# Side-chain swaps in a nanobody against a DUF2524 family protein

The target was a DUF2524 family protein from Bacillaceae.

Target sequence: MMAIYKQMDAMLSKVEETIAMARSEWEEGQKLEYYDQEEYSLLQQRINEVEDELSHLLRSTTPQQRVELERAQARLRQMQNAMILGQ

Starting nanobody, numbered sequentially along the chain: QVQLQESGGGLVQAGDSLRLSCAASGRIDSKYFMGWFRQAPGKEREFVAASRAFDLYADSVKGRFTISRNNAKNTVYLQMNSLKPEDTAVYYCVAGSSLTGFFRRNPDGGAYWGQGTQVTVSS

Structure prediction before any mutation:
């Protein structure tokens, strides 16, 4: 297994875990009609950190390697936008 | 029912390091966040760090504090480096099934809280 594919697998897992947590907390907040500003800031900060890491990895990949990473980036941005629109 | 017990607090000087531990007396589901809040005299409780699949940190401690977790021992640790007088507080271990429950800060609000351990940073 080549080092770049291990890095890509780890990055994709991190993105999916981040989205899953953010979705779970967003759904919990909607169910309870309760939104803590500190919690919201921490979740957004985490999403931004993961997006930054993903962007750095994208710069070291070929166009063929980027397809899955760009799809992950799009999903991450979609979750971020959903949180902004939900407050 | 889960009980949390903090340990490792103490009096240290600015620049020193200290390691806090928190052991849970019951099995904590791996989906539970475990983490730390702190409260300085006359102030509200403040988030410090939390861990599950990944770690979250308050801006004021990022780069200086490291949270870690041993699921086999149901224990969470907080390694505190480069301590400052403003880190002086009672540190509470917290466990909750969601961040929302974690941040309610109400002891009756669906999260488990420890009794706290004092950290004092002089100079």
């Amino acid at each position: 297994m080549m080092a770049i594919y291990k890095q890509m697998d780890a990055m994709l897992s991190k993105v999916e875990e981040t989205i899953a947590m953010a979705r779970s907390e967003w759904e919990e907040g909607q169910k309870l009609e309760y939104y803590d500003q500190e919690e919201y800031s921490l979740l957004q900060q985490r999403i931004n950190e993961v997006e930054d890491e993903l962007s750095h990895l994208l710069r070291s990949t070929t166009p063929q390697q980027r397809v899955e990473l760009e799809r992950a980036q799009a999903r991450l941005r979609q979750m971020q936008n959903a949180m902004i629109l939900g407050q | 029912q889960v009980q949390l017990q903090e340990s490792g607090g103490g009096l240290v000087q600015a620049g020193d390091s200290l390691r806090l531990s928190c052991a849970a007396s019951g099995r904590i589901d791996s989906k539970y966040f475990m983490g730390w809040f702190r409260q300085a005299p006359g102030k509200e409780r403040e988030f410090v760090a939390a861990s599950r699949a990944f770690d979250l940190y308050a801006d004021s401690v990022k780069g200086r504090f490291t949270i870690s977790r041993n699921n086999a021992k149901n224990t969470v640790y907080l390694q505190m480096n480069s301590l400052k007088p403003e880190d002086t507080a009672v540190y509470y271990c917290v466990a909750g099934s969601s961040l929302t429950g974690f941040f309610r800060r109400n002891p009756d609000g669906g999260a488990y809280w420890g009794q706290g351990t004092q950290v004092t940073v002089s100079s």

Nothing here was measured at the bench; every structure and every outcome was a computed prediction.

## G101R and D108G

The first mutant combined G101R and D108G in the nanobody's CDR3 loop, and predicted affinity rose sharply. The starting design could not be placed reliably on the target, but now R101 formed a salt bridge with target E28. G108 made no lasting contact. Adding a positive charge and removing a negative one plausibly suited this acidic surface, although neither swap was tested alone. This mutant became the working design.

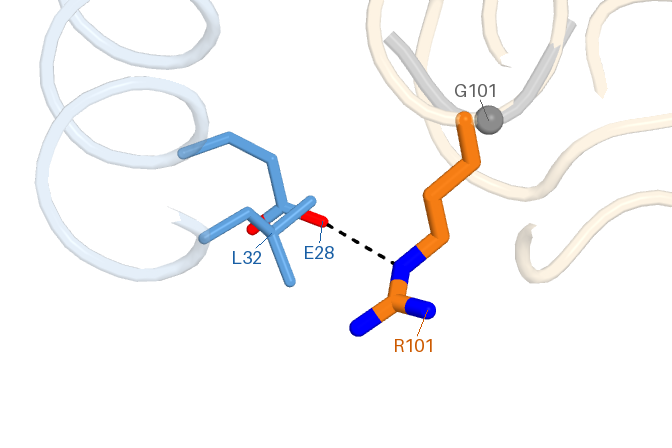
G101R beside target E28 and L32, with the old side chain in gray, the new one in orange and target residues in blue. Dashes in these pictures mark polar contacts in a single prediction; some don't hold up in repeat predictions, and the text doesn't count them.

## F54Y and T100V

F54Y in CDR2, together with T100V in CDR3, was predicted to weaken binding. Tyrosine lay against target M21 and R46, just as phenylalanine had. Valine, however, lacks the hydroxyl through which T100 had hydrogen-bonded to target E25 and E39. It rested on E25, E28 and G29, keeping the backbone bond to E25 but losing the one to E39. Those losses may have contributed, and neither swap was kept.

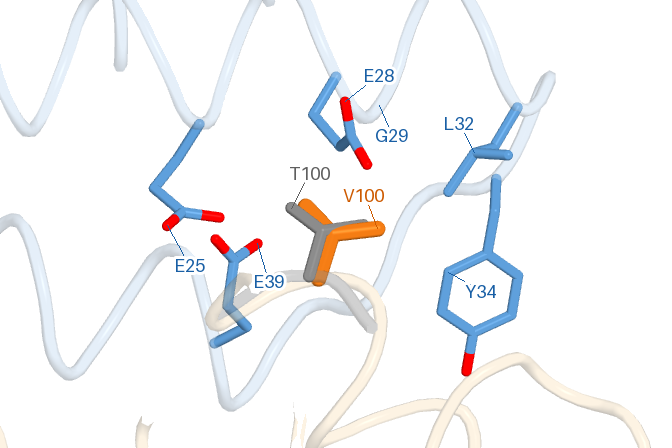
T100V among target E25, E28, G29, L32, Y34 and E39.

## A53T and T100I

With A53T in CDR2 and T100I, predicted affinity was higher. Position 53 had no steady partner before or after. Isoleucine gave up the same hydrogen bonds as valine, but lay against target E28, Y34 and E39, so its longer reach may have repaid the loss. Elsewhere, binder L56 settled against target L42, while binder L99 lost its packing with target E25. Both swaps entered the working design.

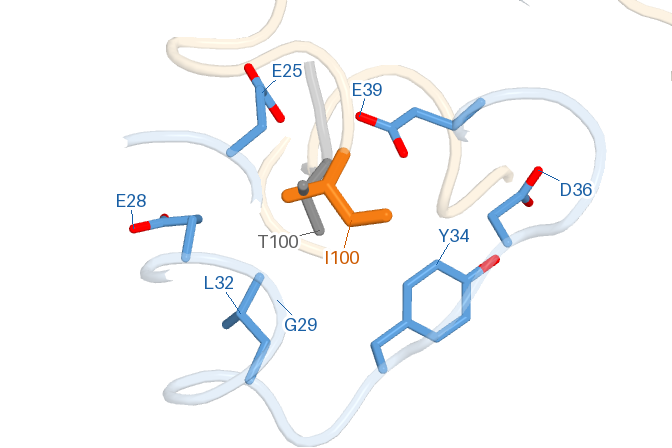
T100I surrounded by target E25, E28, G29, L32, Y34, D36 and E39.

## D55Q, F102M and F103M

D55Q in CDR2, with F102M and F103M in CDR3, was predicted to stabilize the complex. Q55 brushed target Q45 and E49, where aspartate had made no contact and might have been repelled. Position 102 stayed unengaged. M103 kept phenylalanine's backbone hydrogen bond to target Y34 and its seat against D36, E38, E39 and L42.

Binder Y57 also gained a backbone hydrogen bond to target Q45, and binder R104 reached target L32. All three swaps were carried forward.

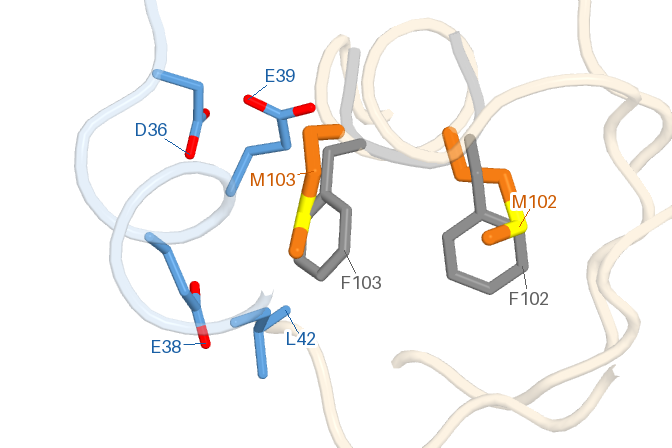
F103M and F102M with target D36, E38, E39 and L42.

## I100D and R105D

When I100D and R105D went into CDR3, predicted affinity fell steeply. I100 had sat against target E28, Y34 and E39, and R105 had formed salt bridges with target D36 and E38. The mutant had no dependable binding geometry. Both swaps put negative charge beside target carboxylates, which made repulsion the likely cause. The working design stood.

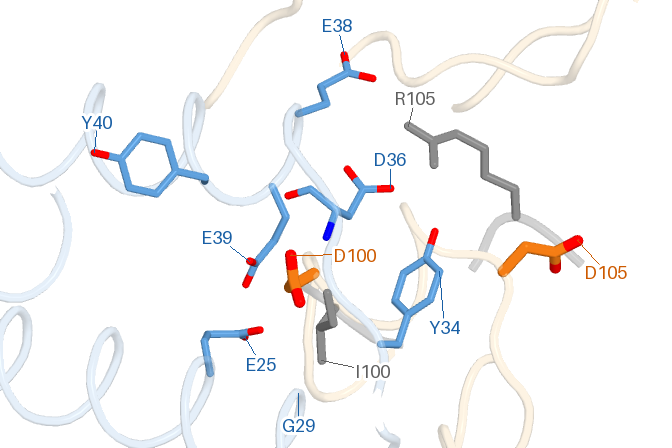
I100D and R105D laid onto the earlier design's pose, near target residues including E25, Y34, D36, E38 and E39.

## R52I and I100N

R52I in CDR2 and I100N left predicted affinity about the same. Position 52 lost a faint contact with target M21. Asparagine traded isoleucine's packing against target Y34 for a hydrogen bond to that residue's backbone, and added bonds to E39. Binder S98 and R105 gained hydrogen bonds to target E28 and Y34, respectively, while binder R104 left target L32. Polar gains seemed to balance lost packing, and the mutant was set aside.

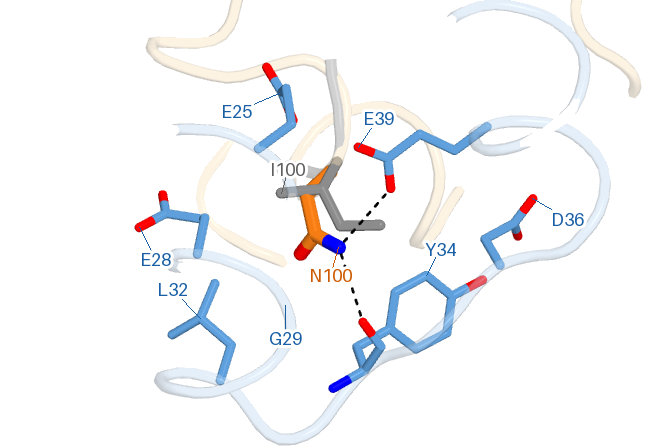
I100N with target E25, E28, G29, L32, Y34, D36 and E39.

## G96A, G109E and A111S

The CDR3 swaps G96A, G109E and A111S made no appreciable difference to predicted binding. None of these positions engaged the target in either form, although binder L99 picked up target L43. An added acid was evidently tolerable away from the contact surface. The swaps were not adopted.

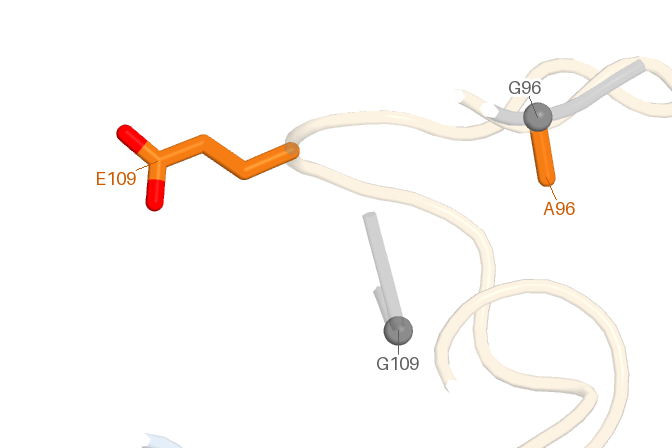
G96A and G109E, with no target residue close enough to draw.

## R52G and L56I

Pairing R52G with L56I in CDR2 was predicted to destabilize the complex greatly. The contacts did little to explain this: R52 had only grazed target M21, and isoleucine still met target L42. Glycine may have loosened the loop, or isoleucine's branch near the backbone may have fitted poorly. Both were dropped.

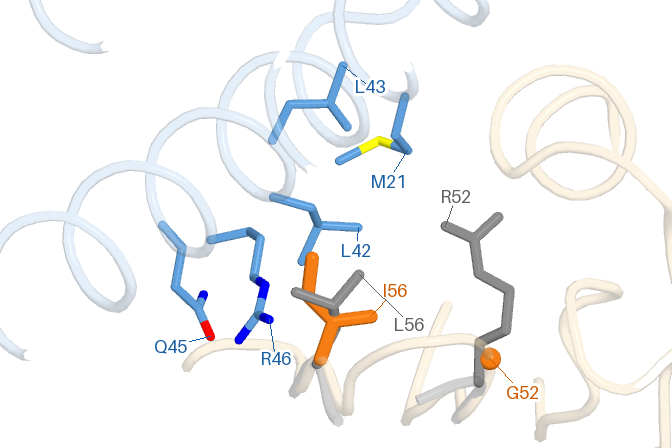
L56I and R52G near target M21, L42, L43, Q45 and R46.

## I28T, K31S and G96A

With I28T and K31S in the binder's CDR1, plus G96A, predicted affinity held roughly level. None of the three had a steady target partner before or after. Binder L99 again reached target L43, while binder M103 lost its backbone bond to target Y34. The working design was unchanged.

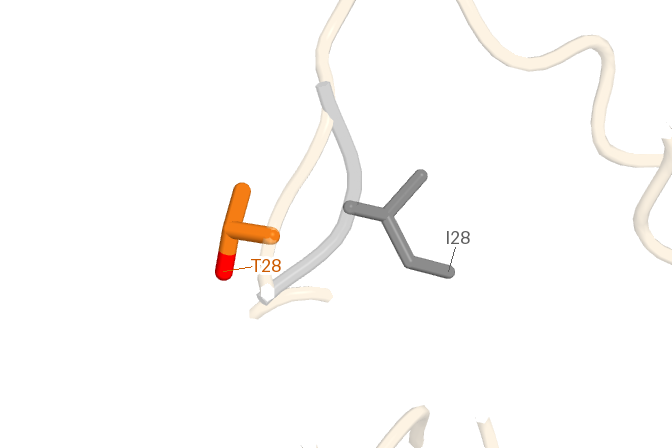
Binder swap I28T, with no target residue near enough to show.

## L99V and R105S

L99V and R105S, both in CDR3, were predicted to weaken binding severely. L99 had bonded through its backbone to target E25 and nestled against E39 and L42, while R105 had paired with target D36 and E38. Valine is shorter and serine cannot form salt bridges, so either could explain why no convincing complex emerged. The pair was discarded.

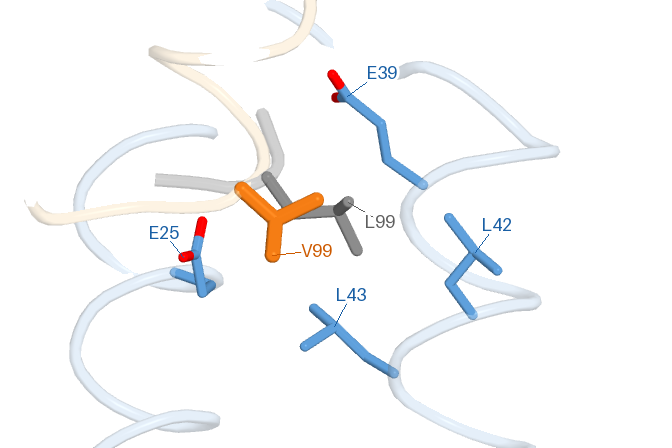
L99V beside target E25, E39, L42 and L43.

## S98G and I100L

For the CDR3 mutant carrying S98G and I100L, predicted affinity was far lower. S98 had only skimmed target E25 and E28, whereas I100 had fitted against E28, Y34 and E39. The mutant's placement was too uncertain to read new contacts. Glycine's flexibility or leucine's different branching might have disturbed the loop, and neither was retained.

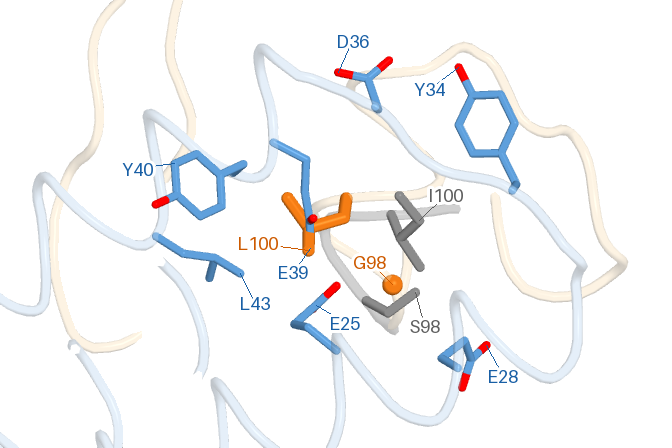
I100L and S98G laid onto the earlier design's pose, near target residues including E25, E28, Y34 and E39.

## I100H and R104W

I100H with R104W in CDR3 was predicted to destabilize the complex substantially. Histidine preserved isoleucine's contacts and added hydrogen bonds to target E39, and binder S98 bonded to target E28. Tryptophan kept arginine's contact with target Y34 but lost L32, and binder M103 lost its backbone bond to Y34. Removing a positive charge or crowding the loop with rings may have outweighed the new bonds. The working design stayed.

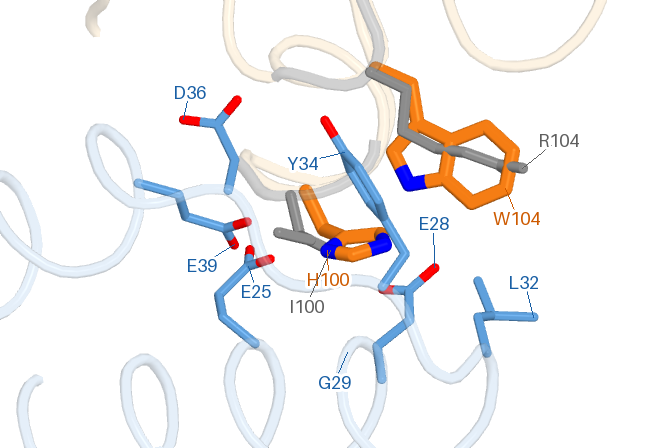
I100H and R104W among target E25, E28, G29, L32, Y34, D36 and E39.

## F33Y and L99I

After F33Y in CDR1 and L99I, predicted affinity fell. Position 33 remained marginal, glancing off target E25 and now M21 too. I99 kept the backbone bond to target E25 and the contact with E39, but leaned on E25 instead of L42. Losing that hydrophobic partner was a plausible cost, and the mutant went no further.

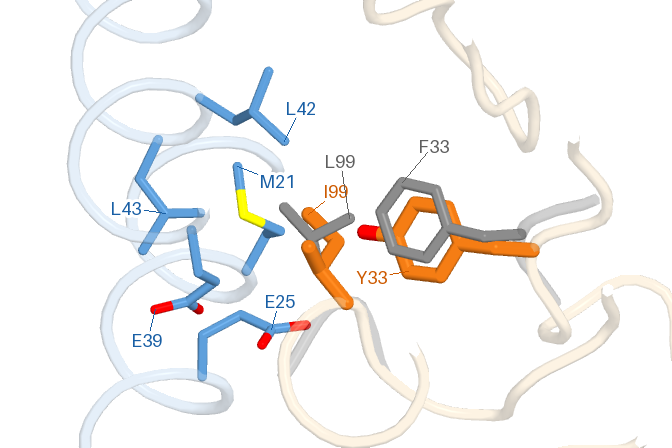
L99I and F33Y with target M21, E25, E39, L42 and L43.

## L56W and Y57N

The neighbouring CDR2 swaps L56W and Y57N lowered predicted affinity drastically. L56 had rested on target L42, and Y57 had made a backbone bond to target Q45; the mutant found no reliable position. Tryptophan may have been too bulky beside this helix, or the tyrosine ring may have supported the loop. Neither swap was kept.

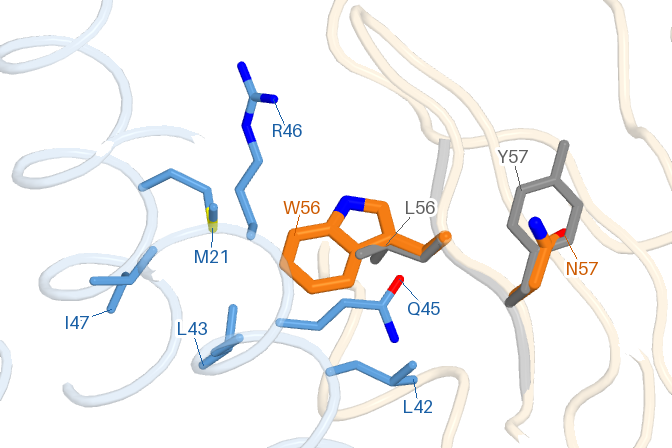
L56W and Y57N laid onto the earlier design's pose, near target M21, L42, L43, Q45, R46 and I47.

## L56I and M103V

L56I, this time with M103V, was predicted to weaken binding greatly. Both original residues had touched target L42, and M103 had also spanned D36, E38 and E39. No trustworthy arrangement remained. Valine may have been too short, but L56I had now appeared in two strongly disfavored mutants and was also suspect. The working design was retained.

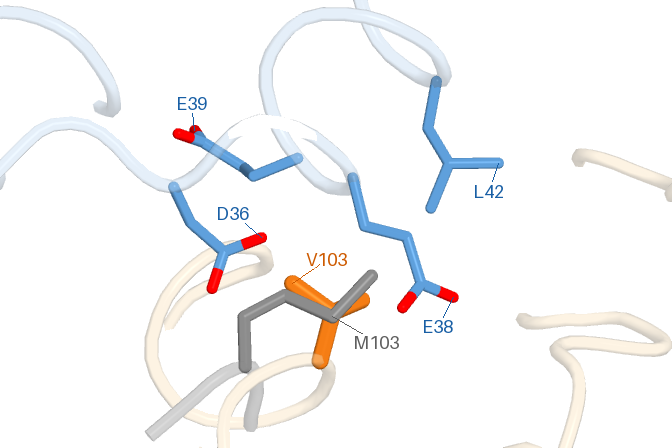
M103V facing target D36, E38, E39 and L42.

## R52P and Y57L

With R52P and Y57L in CDR2, predicted affinity fell a long way. Proline lost arginine's light touch on target M21, and L57 merely brushed target L42 and Q45, without the backbone bond. Binder F54 gained target E17, but binder L56 left target L42 and binder M103 lost its bond to target Y34. Such scattered changes suggested a shifted loop, and the mutant was discarded.

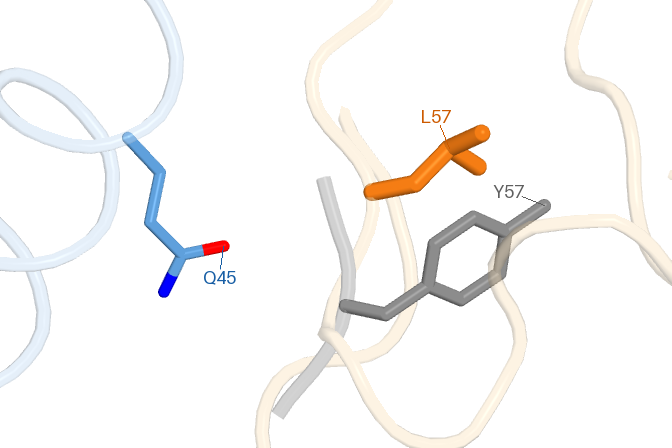
Y57L next to target Q45.

## F54W and M103N

Combining F54W and M103N was predicted to destabilize the complex severely. F54 had lain against target M21 and R46, and M103 across target D36, E38, E39 and L42. The mutant could not be positioned with confidence. A larger ring might have crowded the first site, or a short polar amide might have covered the second poorly. Neither swap went forward.

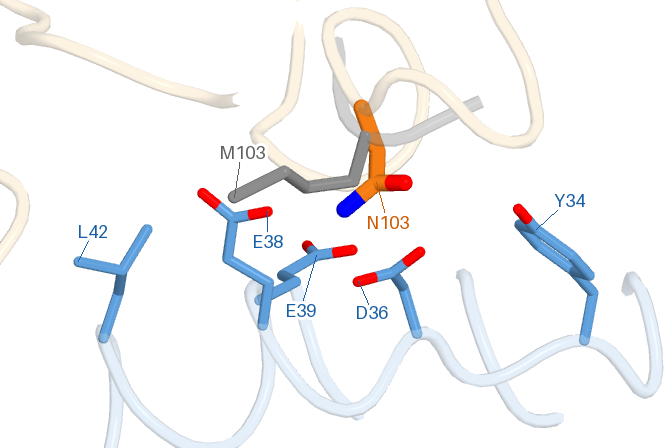
M103N with target Y34, D36, E38, E39 and L42.

## G96A, N106V and A111S

G96A, N106V and A111S in CDR3 left predicted affinity essentially unchanged. Old and new residues alike lacked steady target contacts. As in the other mutants containing G96A, binder L99 reached target L43 without evident benefit. The working design stayed as it was.

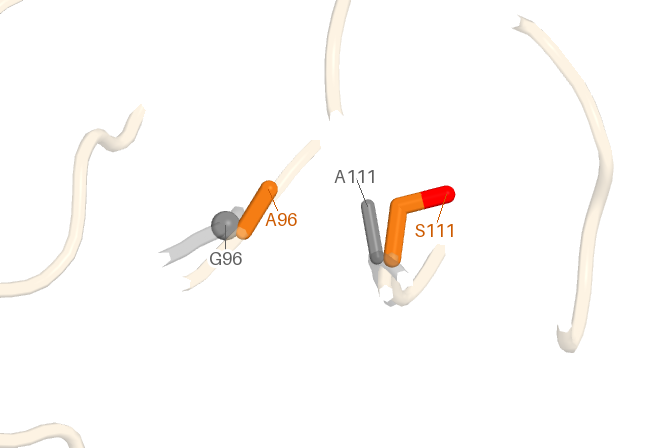
G96A and A111S, with no target residue within drawing distance.

## I100T and M103F

I100T and M103F restored two starting residues, and predicted affinity was about the same. Threonine recovered its hydrogen bonds to target E25 and E39, and phenylalanine matched methionine's contacts. Binder K62 and S98 gained bonds to target Q45 and E28, respectively, while binder L56, Y57 and R104 lost their links to target L42, Q45 and L32. The tie cautioned against crediting the earlier gains to I100 or M103 alone. The reversions were not adopted.

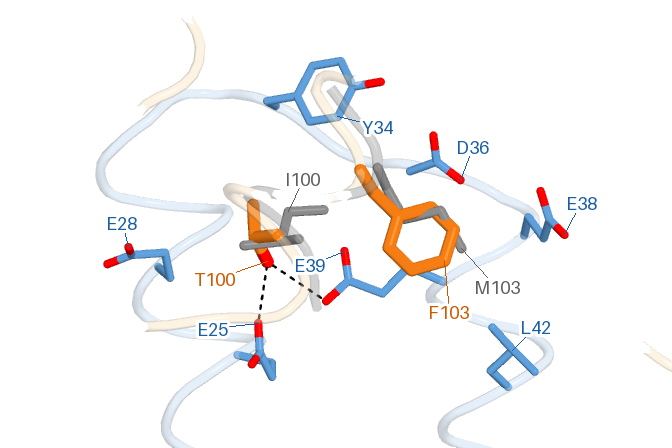
I100T and M103F among target E25, E28, Y34, D36, E38, E39 and L42.

## The final design and what the predictions favored

The best design carried A53T, D55Q, T100I, G101R, F102M, F103M and D108G. Its predicted affinity was far higher than the starting nanobody's, and its interface was modelled with confidence.

Final sequence: QVQLQESGGGLVQAGDSLRLSCAASGRIDSKYFMGWFRQAPGKEREFVAASRTFQLYADSVKGRFTISRNNAKNTVYLQMNSLKPEDTAVYYCVAGSSLIRMMRRNPGGGAYWGQGTQVTVSS

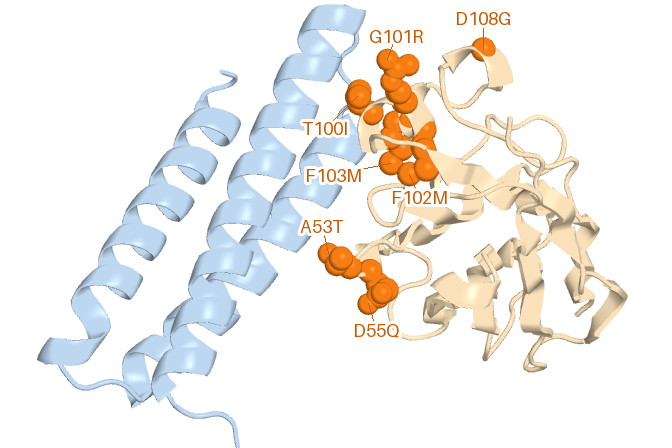
The whole final complex, with the target in pale blue, the binder in pale orange and side chains that differ from the start as orange spheres.

The predictions favored a positively charged CDR3 against this acidic target, with R101 pairing with target E28, R105 with D36 and E38, and R104 lying on L32 and Y34. The backbone at binder positions 99 and 100 bonded to target E25, and at 103 to target Y34. Leucine was preferred at 99, and a large hydrophobic residue, methionine or phenylalanine, at 103. Position 100 accommodated either isoleucine's packing or the hydrogen bonds of threonine or asparagine.

They also favored hydrophobic cover for target L42, supplied by the binder's framework F47 along with L56, L99 and M103. Nearby, binder F54 set its ring against target M21 and R46, and binder Y57 held target Q45 through a backbone bond.

The changes to avoid all came in pairs, so individual blame remained uncertain. The predictions disfavored acids at binder positions 100 and 105, loss of arginine at 104 or 105, short side chains at 103, replacement of L56, Y57 or L99, tryptophan at 54, glycine at 52 or 98, and proline at 52. Mutants that changed only positions away from the interface left predicted binding about where it was.